Fitting an antibody to the helices of a Niabella HPt domain

A surface that mixes oily and acidic side chains poses two problems at once. A binder has to cover the hydrophobic groups snugly, and it has to repay nearby charges for any water it displaces. The target here, an HPt domain-containing protein from Niabella, offered such a surface on its helices, and the binder was an antibody Fv. All structures and outcomes below were computed by a structure prediction model, and real binding may differ.

Target sequence: MLATMTEPVLHNAETPYNSLDYLKDLLGNDANAVNDILNEIKVQWQEDRLHLGQAVAATDLEEVKRLLHRIKSTFSPLGPGHVLYLGVVTNGESFLEKRGSLSGDQDYWQKFMEDTEQMVGALPKEAH

Starting antibody: VH: EVQLQQSGPELVKPGASVKMSCKASGYTFTNVYIHWVKQKPGQGLEWIGFIDPEDGGTKYNEKFKGKATLTSDKSSSTAYMELSSLTSKDSAVYYCARQLKGFSGLHYWGQGTTLTVSS VL: DVLMTQTPLSLPVSLGDQASISCRSSQSLQYGDYKADLEWYLQKPGQSPKLLIYKVSNRLSGVPDRFSGSGSGTDFTLKISRVEAEDLGVYYCFQSLQGTLTFGGGTKLEIK

Modelled complex:
């Protein structure tokens, strides 16, 4: 990945994280604001998962590409090193680019969606 | 705490230009868009445009192309709007507001900058 | 450009009344089964606007449950079940899905 100045410094030796530190910094450590954005992420992911499942079942390659980009944006407030964001980049977008099609990959995409759902469900509430 | 602090009121003559600022505190200019909104006295809100401070990319309401210019400075966490060729129609309060990328809401707003263009 | 039309422009109420504010767009804000990126803002006198509701019906924290949003396509509604003094001000709908982002013209909620 060649970063613009909009990308964090995490280029070569990224250490994936599942913490909310990036999101907390974006929101000035306001626990209510952090929890509001976590709820927005969860709401948007529920819509995205439904539509991704439909696009995969319909073998609609262009729609899957569009949805993966959208899902990346859904997780972007967690930061580009966050496991959810990196999962979309690596297991979603990069995988699809190498495959060039959806043929034979139904089980792969089902697991991708299930793994992502599990990670979204594990997002902590900000206590204070 | 995220706060957007806008520059003070401006009183200018027709034909001049003005540049106002919107300084963010409590965070860096990452993963956000900074929007600008016009409100004429006693009237509604009108979207001007936004800037992505990460790469300087902008999008404008067509009505404000050629009138408004949006810039930013990451090192100072400050967004700017310049209004050119001012007329009395430009007299308004101008707000900046912050959007997190990926989400449409304008969650944080500046206090507004009052511009008065007197003939 | 998408035109957002709010009605009424002024809504006088007594405290405790229900209030209903309509927002209509000149084009559908719907894409498939997605909820529209249709938002409601409140601007109290002398203050900046504040976001209340996103994606038609989702309240931010601190927004009382007497506020509810609904609608789809071109027709959207904000309801306040029991108006309190802190609810007074000007309400704006806002669309962000179409090219030019637009606010509605505003609805002033005020005491009779």

Numbering runs sequentially along each chain, with no antibody scheme. Antibody residues are marked heavy or light, and unmarked residues belong to the target.

At the start, heavy CDR-H3 covered the hydrophobic L26, L27, I37, I41 and P77, while the light chain followed the acidic row of D36, E40 and E47. A script chose the mutations, building each candidate on the running best.

The first candidate combined heavy G102L and heavy Y108D in CDR-H3. The glycine backbone had hydrogen-bonded to Q44, and the tyrosine had grazed L27, D30 and A33. The pair was predicted to bind far worse and was dropped. No reliable pose emerged, so crowding by the leucine and an unwelcome charge near D30 were only possible explanations.

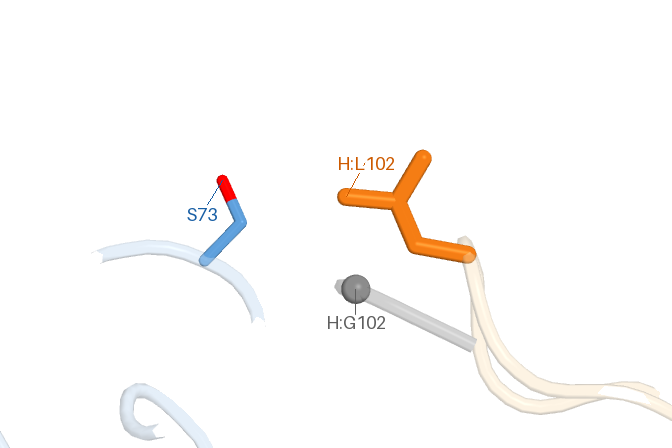
Heavy G102L near target S73, with the old side chain gray, the new one orange and target residues blue. Dashes in these pictures mark polar contacts in a single prediction; the text counts only contacts that most of the models share.

Light S61I changed a CDR-L2 serine that had hydrogen-bonded to D36 through both backbone and side chain. This candidate was predicted to bind better and became the running best. Isoleucine kept the backbone bond and rested against N32, N35 and D36, suggesting that covering more of the helix outweighed losing the hydroxyl.

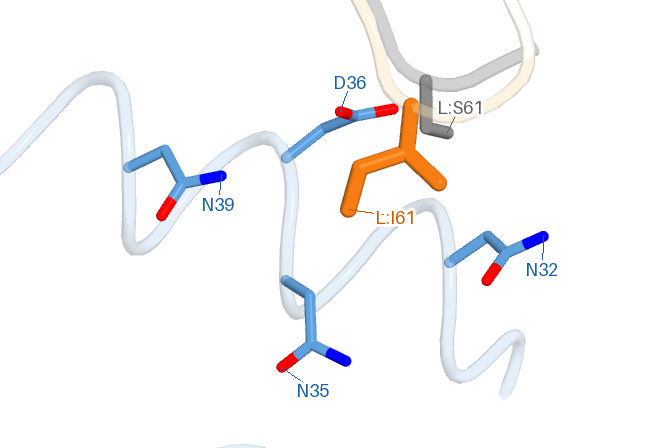
Light S61I with target N32, N35, D36 and N39.

Next came heavy F103R with light L60Y. The phenylalanine had nestled among E40, I41, Q44, T74 and P77, and the leucine had touched D36. Predicted binding was far worse, and neither mutation was kept. The antibody could not be placed with confidence. Burying a charge in a partly oily pocket may have been costly, though the tyrosine could also have contributed.

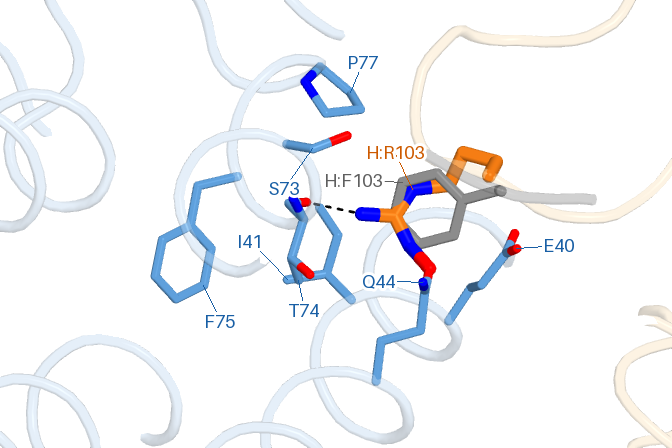
Heavy F103R with target residues including E40, I41, Q44, T74 and P77.

Heavy G26I, light Y31M and light K55R were tried together. The glycine had skimmed D25 and G28, the tyrosine had leaned on R66, and the lysine had touched Q44 and formed a salt bridge with E47, close to the positive R70. The set was predicted to bind worse and was discarded. Isoleucine reached G28, and arginine kept the salt bridge and hydrogen-bonded to Q44, still near R70. However, methionine found no stable partner and light K35 lost its backbone bond to E47, so a looser CDR-L1 may have outweighed the gains.

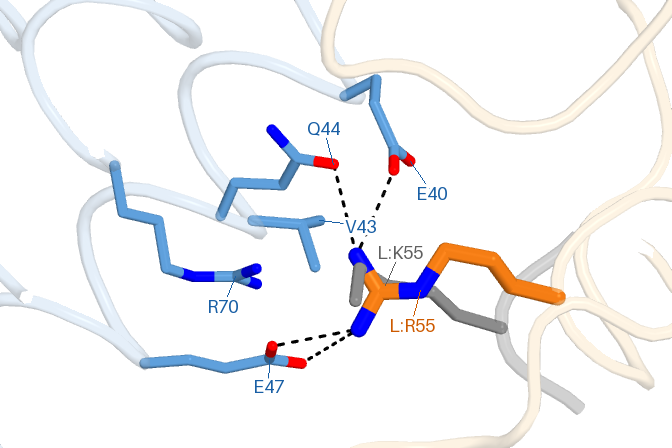
Light K55R with target E40, V43, Q44, E47 and R70.

Another candidate paired heavy F103W, in the pocket by I41 and P77, with light K35M, where the lysine backbone had bonded to E47. It was predicted to bind far worse, and the running best stood. There was no trustworthy pose to inspect. Tryptophan might have been too bulky, but its effect could not be separated from the methionine's.

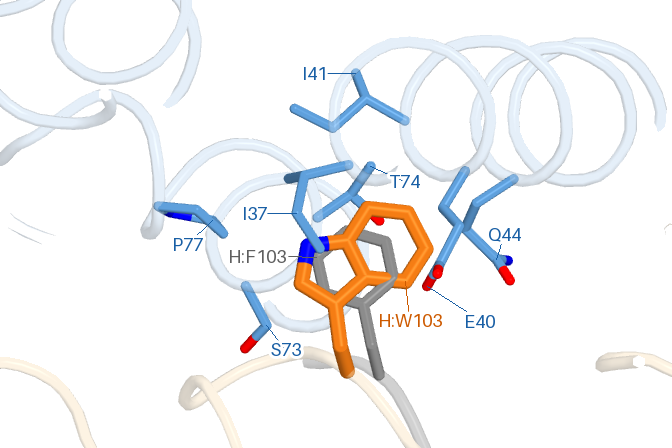
Heavy F103W with target residues including I37, I41, T74 and P77.

Heavy G57S, heavy L100I and light K35P followed. The glycine had made no lasting contact, the leucine had touched L26 and I37, and the lysine had its backbone bond to E47. The prediction was for better binding, and all three were carried forward. Serine stayed clear of the target, proline lay against E47 without the hydrogen bond, and isoleucine touched L27 and P77 as well as L26 and I37. Fuller coverage of the hydrophobic patch was a plausible reason, although no mutation was tested alone.

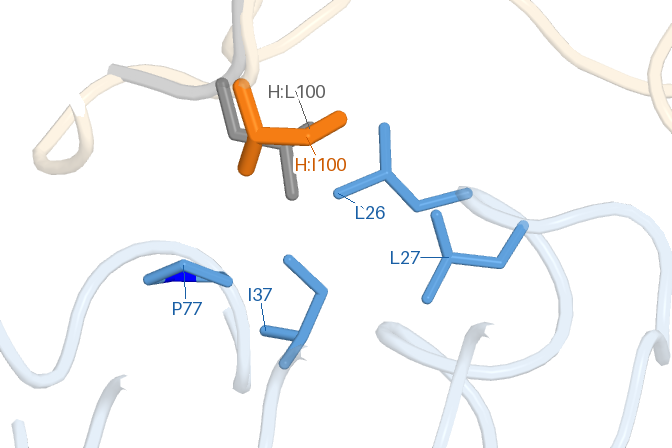
Heavy L100I with target L26, L27, I37 and P77.

The next candidate carried heavy N31F, heavy F103Q and light Y31Q. The asparagine had hydrogen-bonded to S76, the phenylalanine had occupied the I41 pocket, and the tyrosine had touched R66. Predicted to bind worse, it was set aside. Heavy F31 met Y22 and S76 without the hydrogen bond, and light Q31 had no steady contact. Heavy Q103 touched I37, E40 and P77 and bonded to the T74 backbone, but missed I41. Heavy S104 gained a backbone bond to E40 as heavy E1 lost its own to G28. A polar amide may have been a poor filling for the pocket, among several possible costs.

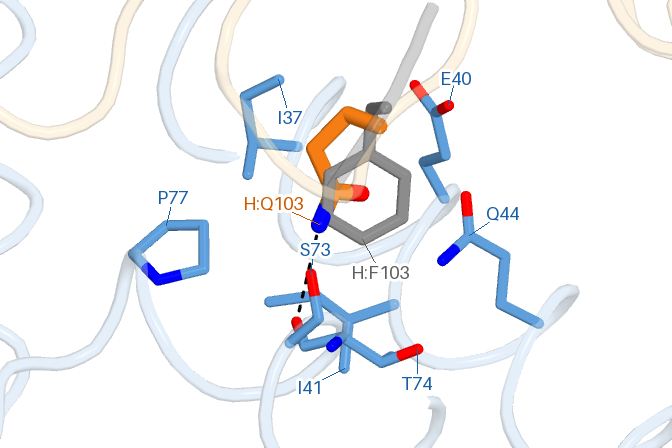
Heavy F103Q with target residues including I37, E40, I41, T74 and P77.

Heavy I100M, on its own, replaced the isoleucine spanning L26, L27, I37 and P77. It was predicted to bind far worse, so isoleucine stayed. Methionine let go of L27, and the losses spread: heavy Y27 left L26, heavy H107 left I37, and light I61 left N32. Being hydrophobic was apparently not enough here. A compact, branched shape seemed to seat the surrounding interface better than a long, flexible one.

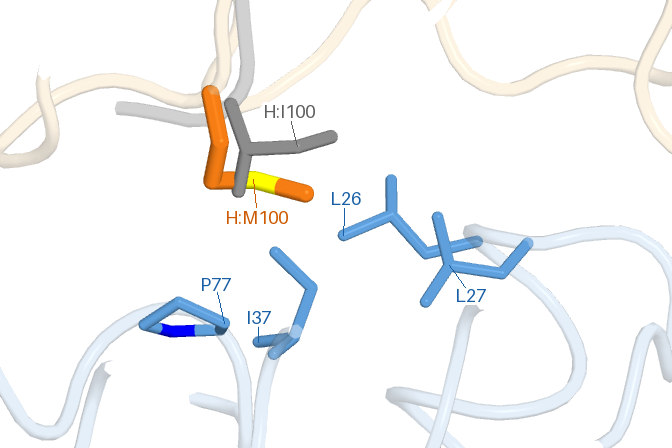
Heavy I100M with target L26, L27, I37 and P77.

Heavy F103M, also alone, replaced the ring lying among E40, I41, Q44, T74 and P77. This candidate was predicted to bind better and took over as the running best. Methionine traded Q44 for I37 and kept the other contacts. Heavy S104 gained a backbone bond to E40, while light Y31 slipped off R66. The glutamine version had also reached I37 and gained that bond, but methionine held on to I41, suggesting that this pocket suited a side chain both flexible and nonpolar.

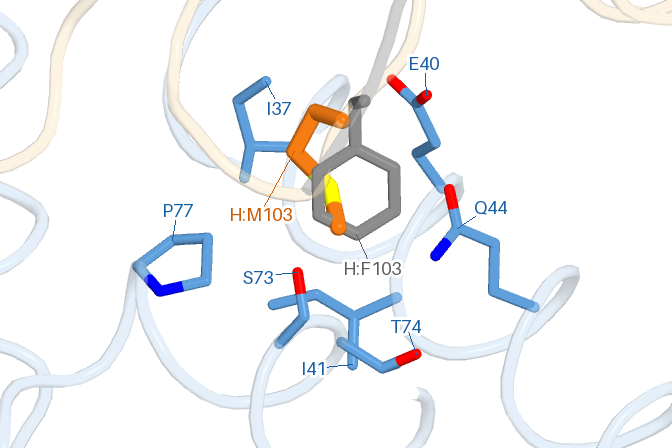
Heavy F103M with target residues including I37, E40, I41, T74 and P77.

Heavy Y108P altered the end of CDR-H3, where the tyrosine now rested on L27. Binding was predicted to be far worse, and the tyrosine was retained. Proline made no stable contact and heavy H107 lost I37, although light K55 gained a salt bridge to E40 and a hydrogen bond to Q44. Proline probably both uncovered L27 and constrained the base of the loop.

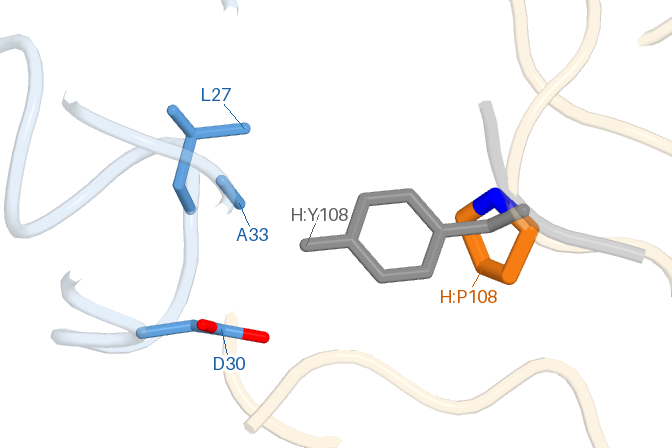
Heavy Y108P with target L27, D30 and A33.

Heavy H107R was then paired with light Y31D. The histidine had sat against I37, and the tyrosine was by now only brushing R66. Together they were predicted to bind better, and both entered the running best. Arginine kept I37 and formed a salt bridge with E40, aspartate merely grazed R70, and light K55 gained a hydrogen bond to Q44. Arginine seemed the likelier contributor, since its hydrocarbon stem and charged tip suit an oily residue beside an acid, but the pairing left that unproven.

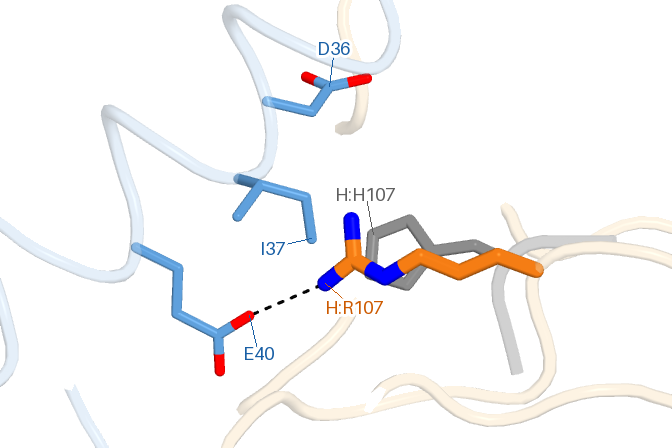
Heavy H107R with target D36, I37 and E40.

Heavy S104D, light Y54I and light K55Y all faced the acidic helix. The serine had hydrogen-bonded to E40, the framework tyrosine had lain against E40, and the lysine had bonded to Q44 near R70. The trio was predicted to bind far worse and went no further. Isoleucine still touched E40, but the aspartate and new tyrosine made only glancing contact, and heavy G102 lost its bond to Q44. Adding a negative charge and removing a positive one beside an acidic surface probably compounded the loss of hydrogen bonds.

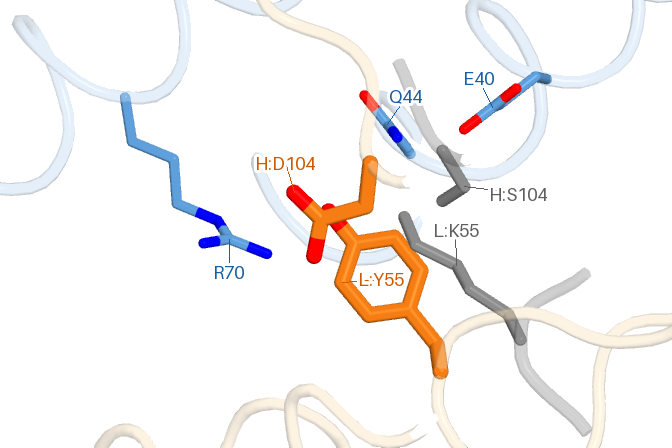
Light K55Y and heavy S104D with target E40, Q44 and R70.

Heavy G26A added a methyl group to a CDR-H1 residue that had just reached D25. Predicted binding was about the same, and glycine remained. Alanine made no lasting contact, as might be expected at the rim of an interface.

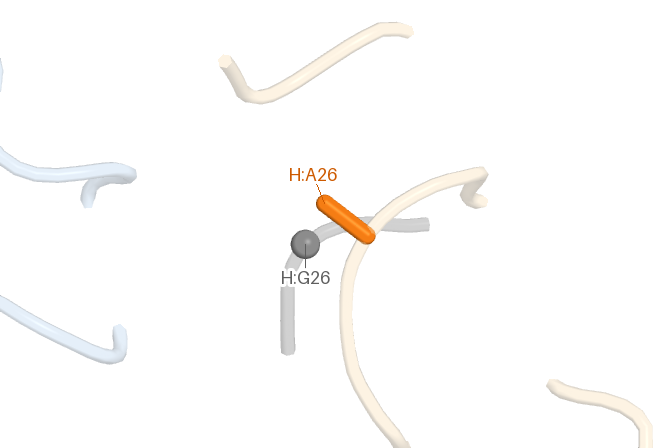
Heavy G26A, with no target residue near enough to draw.

Light D31H replaced the CDR-L1 aspartate that had grazed R70. This candidate was predicted to bind about as well as the running best, which stayed in place. Histidine found no steady partner, and light Y34 lost a hydrogen bond to R70. The aspartate thus seemed dispensable, which strengthened the case for heavy R107 in the earlier pair.

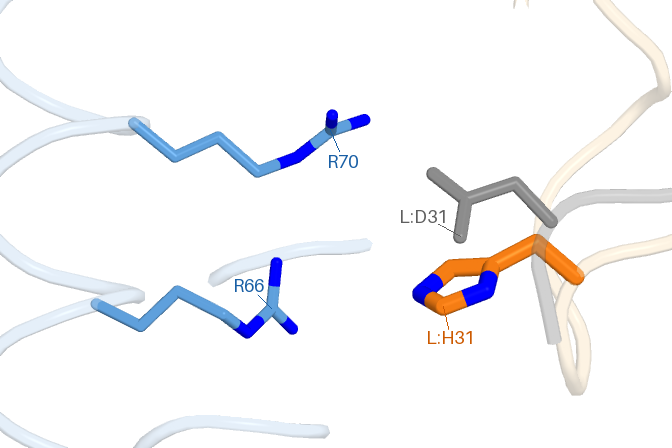
Light D31H with target R66 and R70.

Another candidate joined heavy K101A to two reversions, heavy R107H and light I61S. The lysine backbone had bonded to S76, the arginine had engaged I37 and E40, and the isoleucine had covered N32, N35 and D36. It was predicted to bind far worse and was rejected. In a shifted pose, alanine touched P8, serine bonded to D36, and histidine had no stable contact. Heavy T28 gained bonds to D25, but heavy M103 lost I41 and heavy G102 lost Q44. Undoing earlier gains was a likely cause, with the alanine's share unknown.

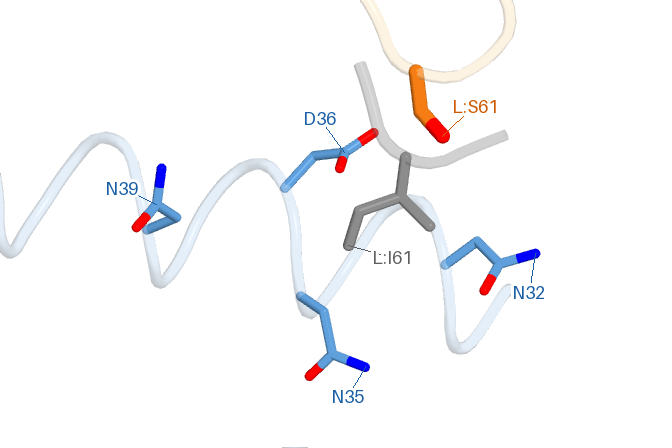
Light I61S with target N32, N35, D36 and N39.

Heavy N31Y, heavy K101E and light D33N came next. The asparagine and the lysine backbone had both bonded to S76, while the aspartate had skimmed H51. The prediction was for worse binding, so none was adopted. Tyrosine left S76 for H11, Y22 and L26, glutamate kept the backbone bond, and light N33 made only faint contacts. Heavy T28 reached D25 and light Y34 reached D48, but heavy I100 lost L26. The tyrosine may have competed for L26, and the charge reversal may have suited this acidic target poorly.

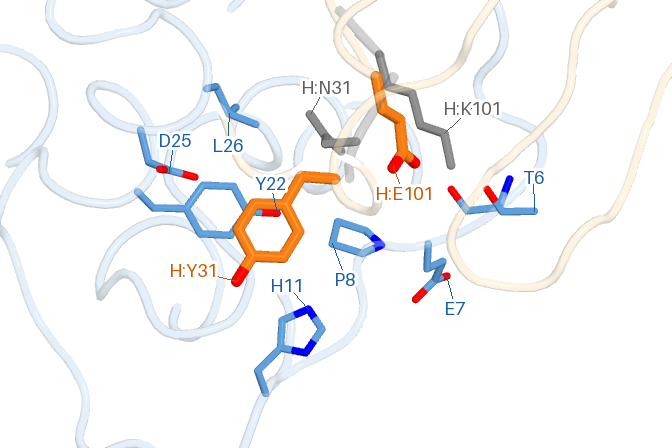
Heavy K101E and heavy N31Y with target residues including E7, P8, H11, Y22 and L26.

Light L60R changed the CDR-L2 leucine that had rested against D36. It was predicted to bind worse, and leucine was kept. The new arginine formed a salt bridge with D36, as did heavy R107, so the contacts did not readily explain the result. Exposed salt bridges may simply have been worth less than the leucine's packing.

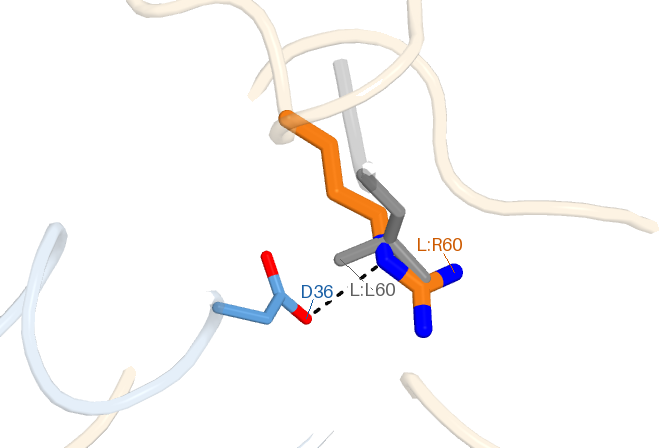
Light L60R with target D36.

The overall best design carried heavy G57S, heavy L100I, heavy F103M and heavy H107R, along with light Y31D, light K35P and light S61I. It was predicted to bind far better than the starting antibody, with a confidently modelled interface.

Final antibody: VH: EVQLQQSGPELVKPGASVKMSCKASGYTFTNVYIHWVKQKPGQGLEWIGFIDPEDGSTKYNEKFKGKATLTSDKSSSTAYMELSSLTSKDSAVYYCARQIKGMSGLRYWGQGTTLTVSS VL: DVLMTQTPLSLPVSLGDQASISCRSSQSLQDGDYPADLEWYLQKPGQSPKLLIYKVSNRLIGVPDRFSGSGSGTDFTLKISRVEAEDLGVYYCFQSLQGTLTFGGGTKLEIK

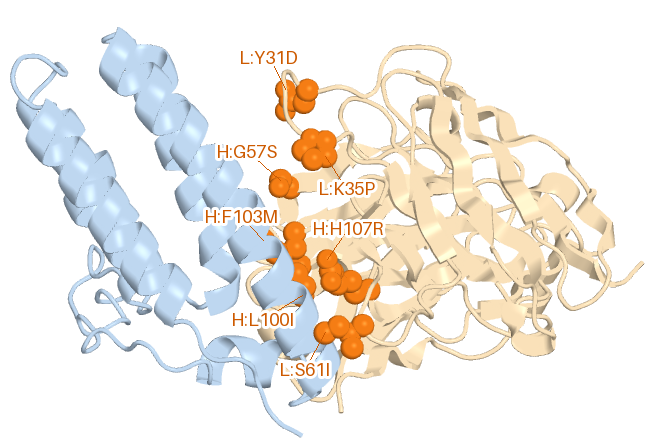
The final complex, with the target pale blue, the antibody pale orange and side chains that differ from the start as orange spheres.

The predictions favored a binder centered on a closely fitted heavy CDR-H3. That meant branched isoleucine at heavy 100 over L26, L27, I37 and P77, flexible methionine at heavy 103 reaching I41, and tyrosine at heavy 108 covering L27. Around this core they favored partners for the polar groups: heavy R107 and heavy S104 at E40, light K55 and the heavy G102 backbone at Q44, and heavy N31 at S76, though these preferences rested on grouped mutations. Near D36, aliphatic side chains did best at light 60 and light 61. Light Y34 and light P35 covered the E47 end, while heavy 26 and light 31 tolerated some change.

The clearest things to avoid in the predictions were methionine at heavy 100, proline at heavy 108 and arginine at light 60. With less certainty, they also disfavored a polar, charged or oversized residue at heavy 103 and new acidic residues in CDR-H3. Even on this acidic target, added positive charge appeared to help only where it preserved the packing around it.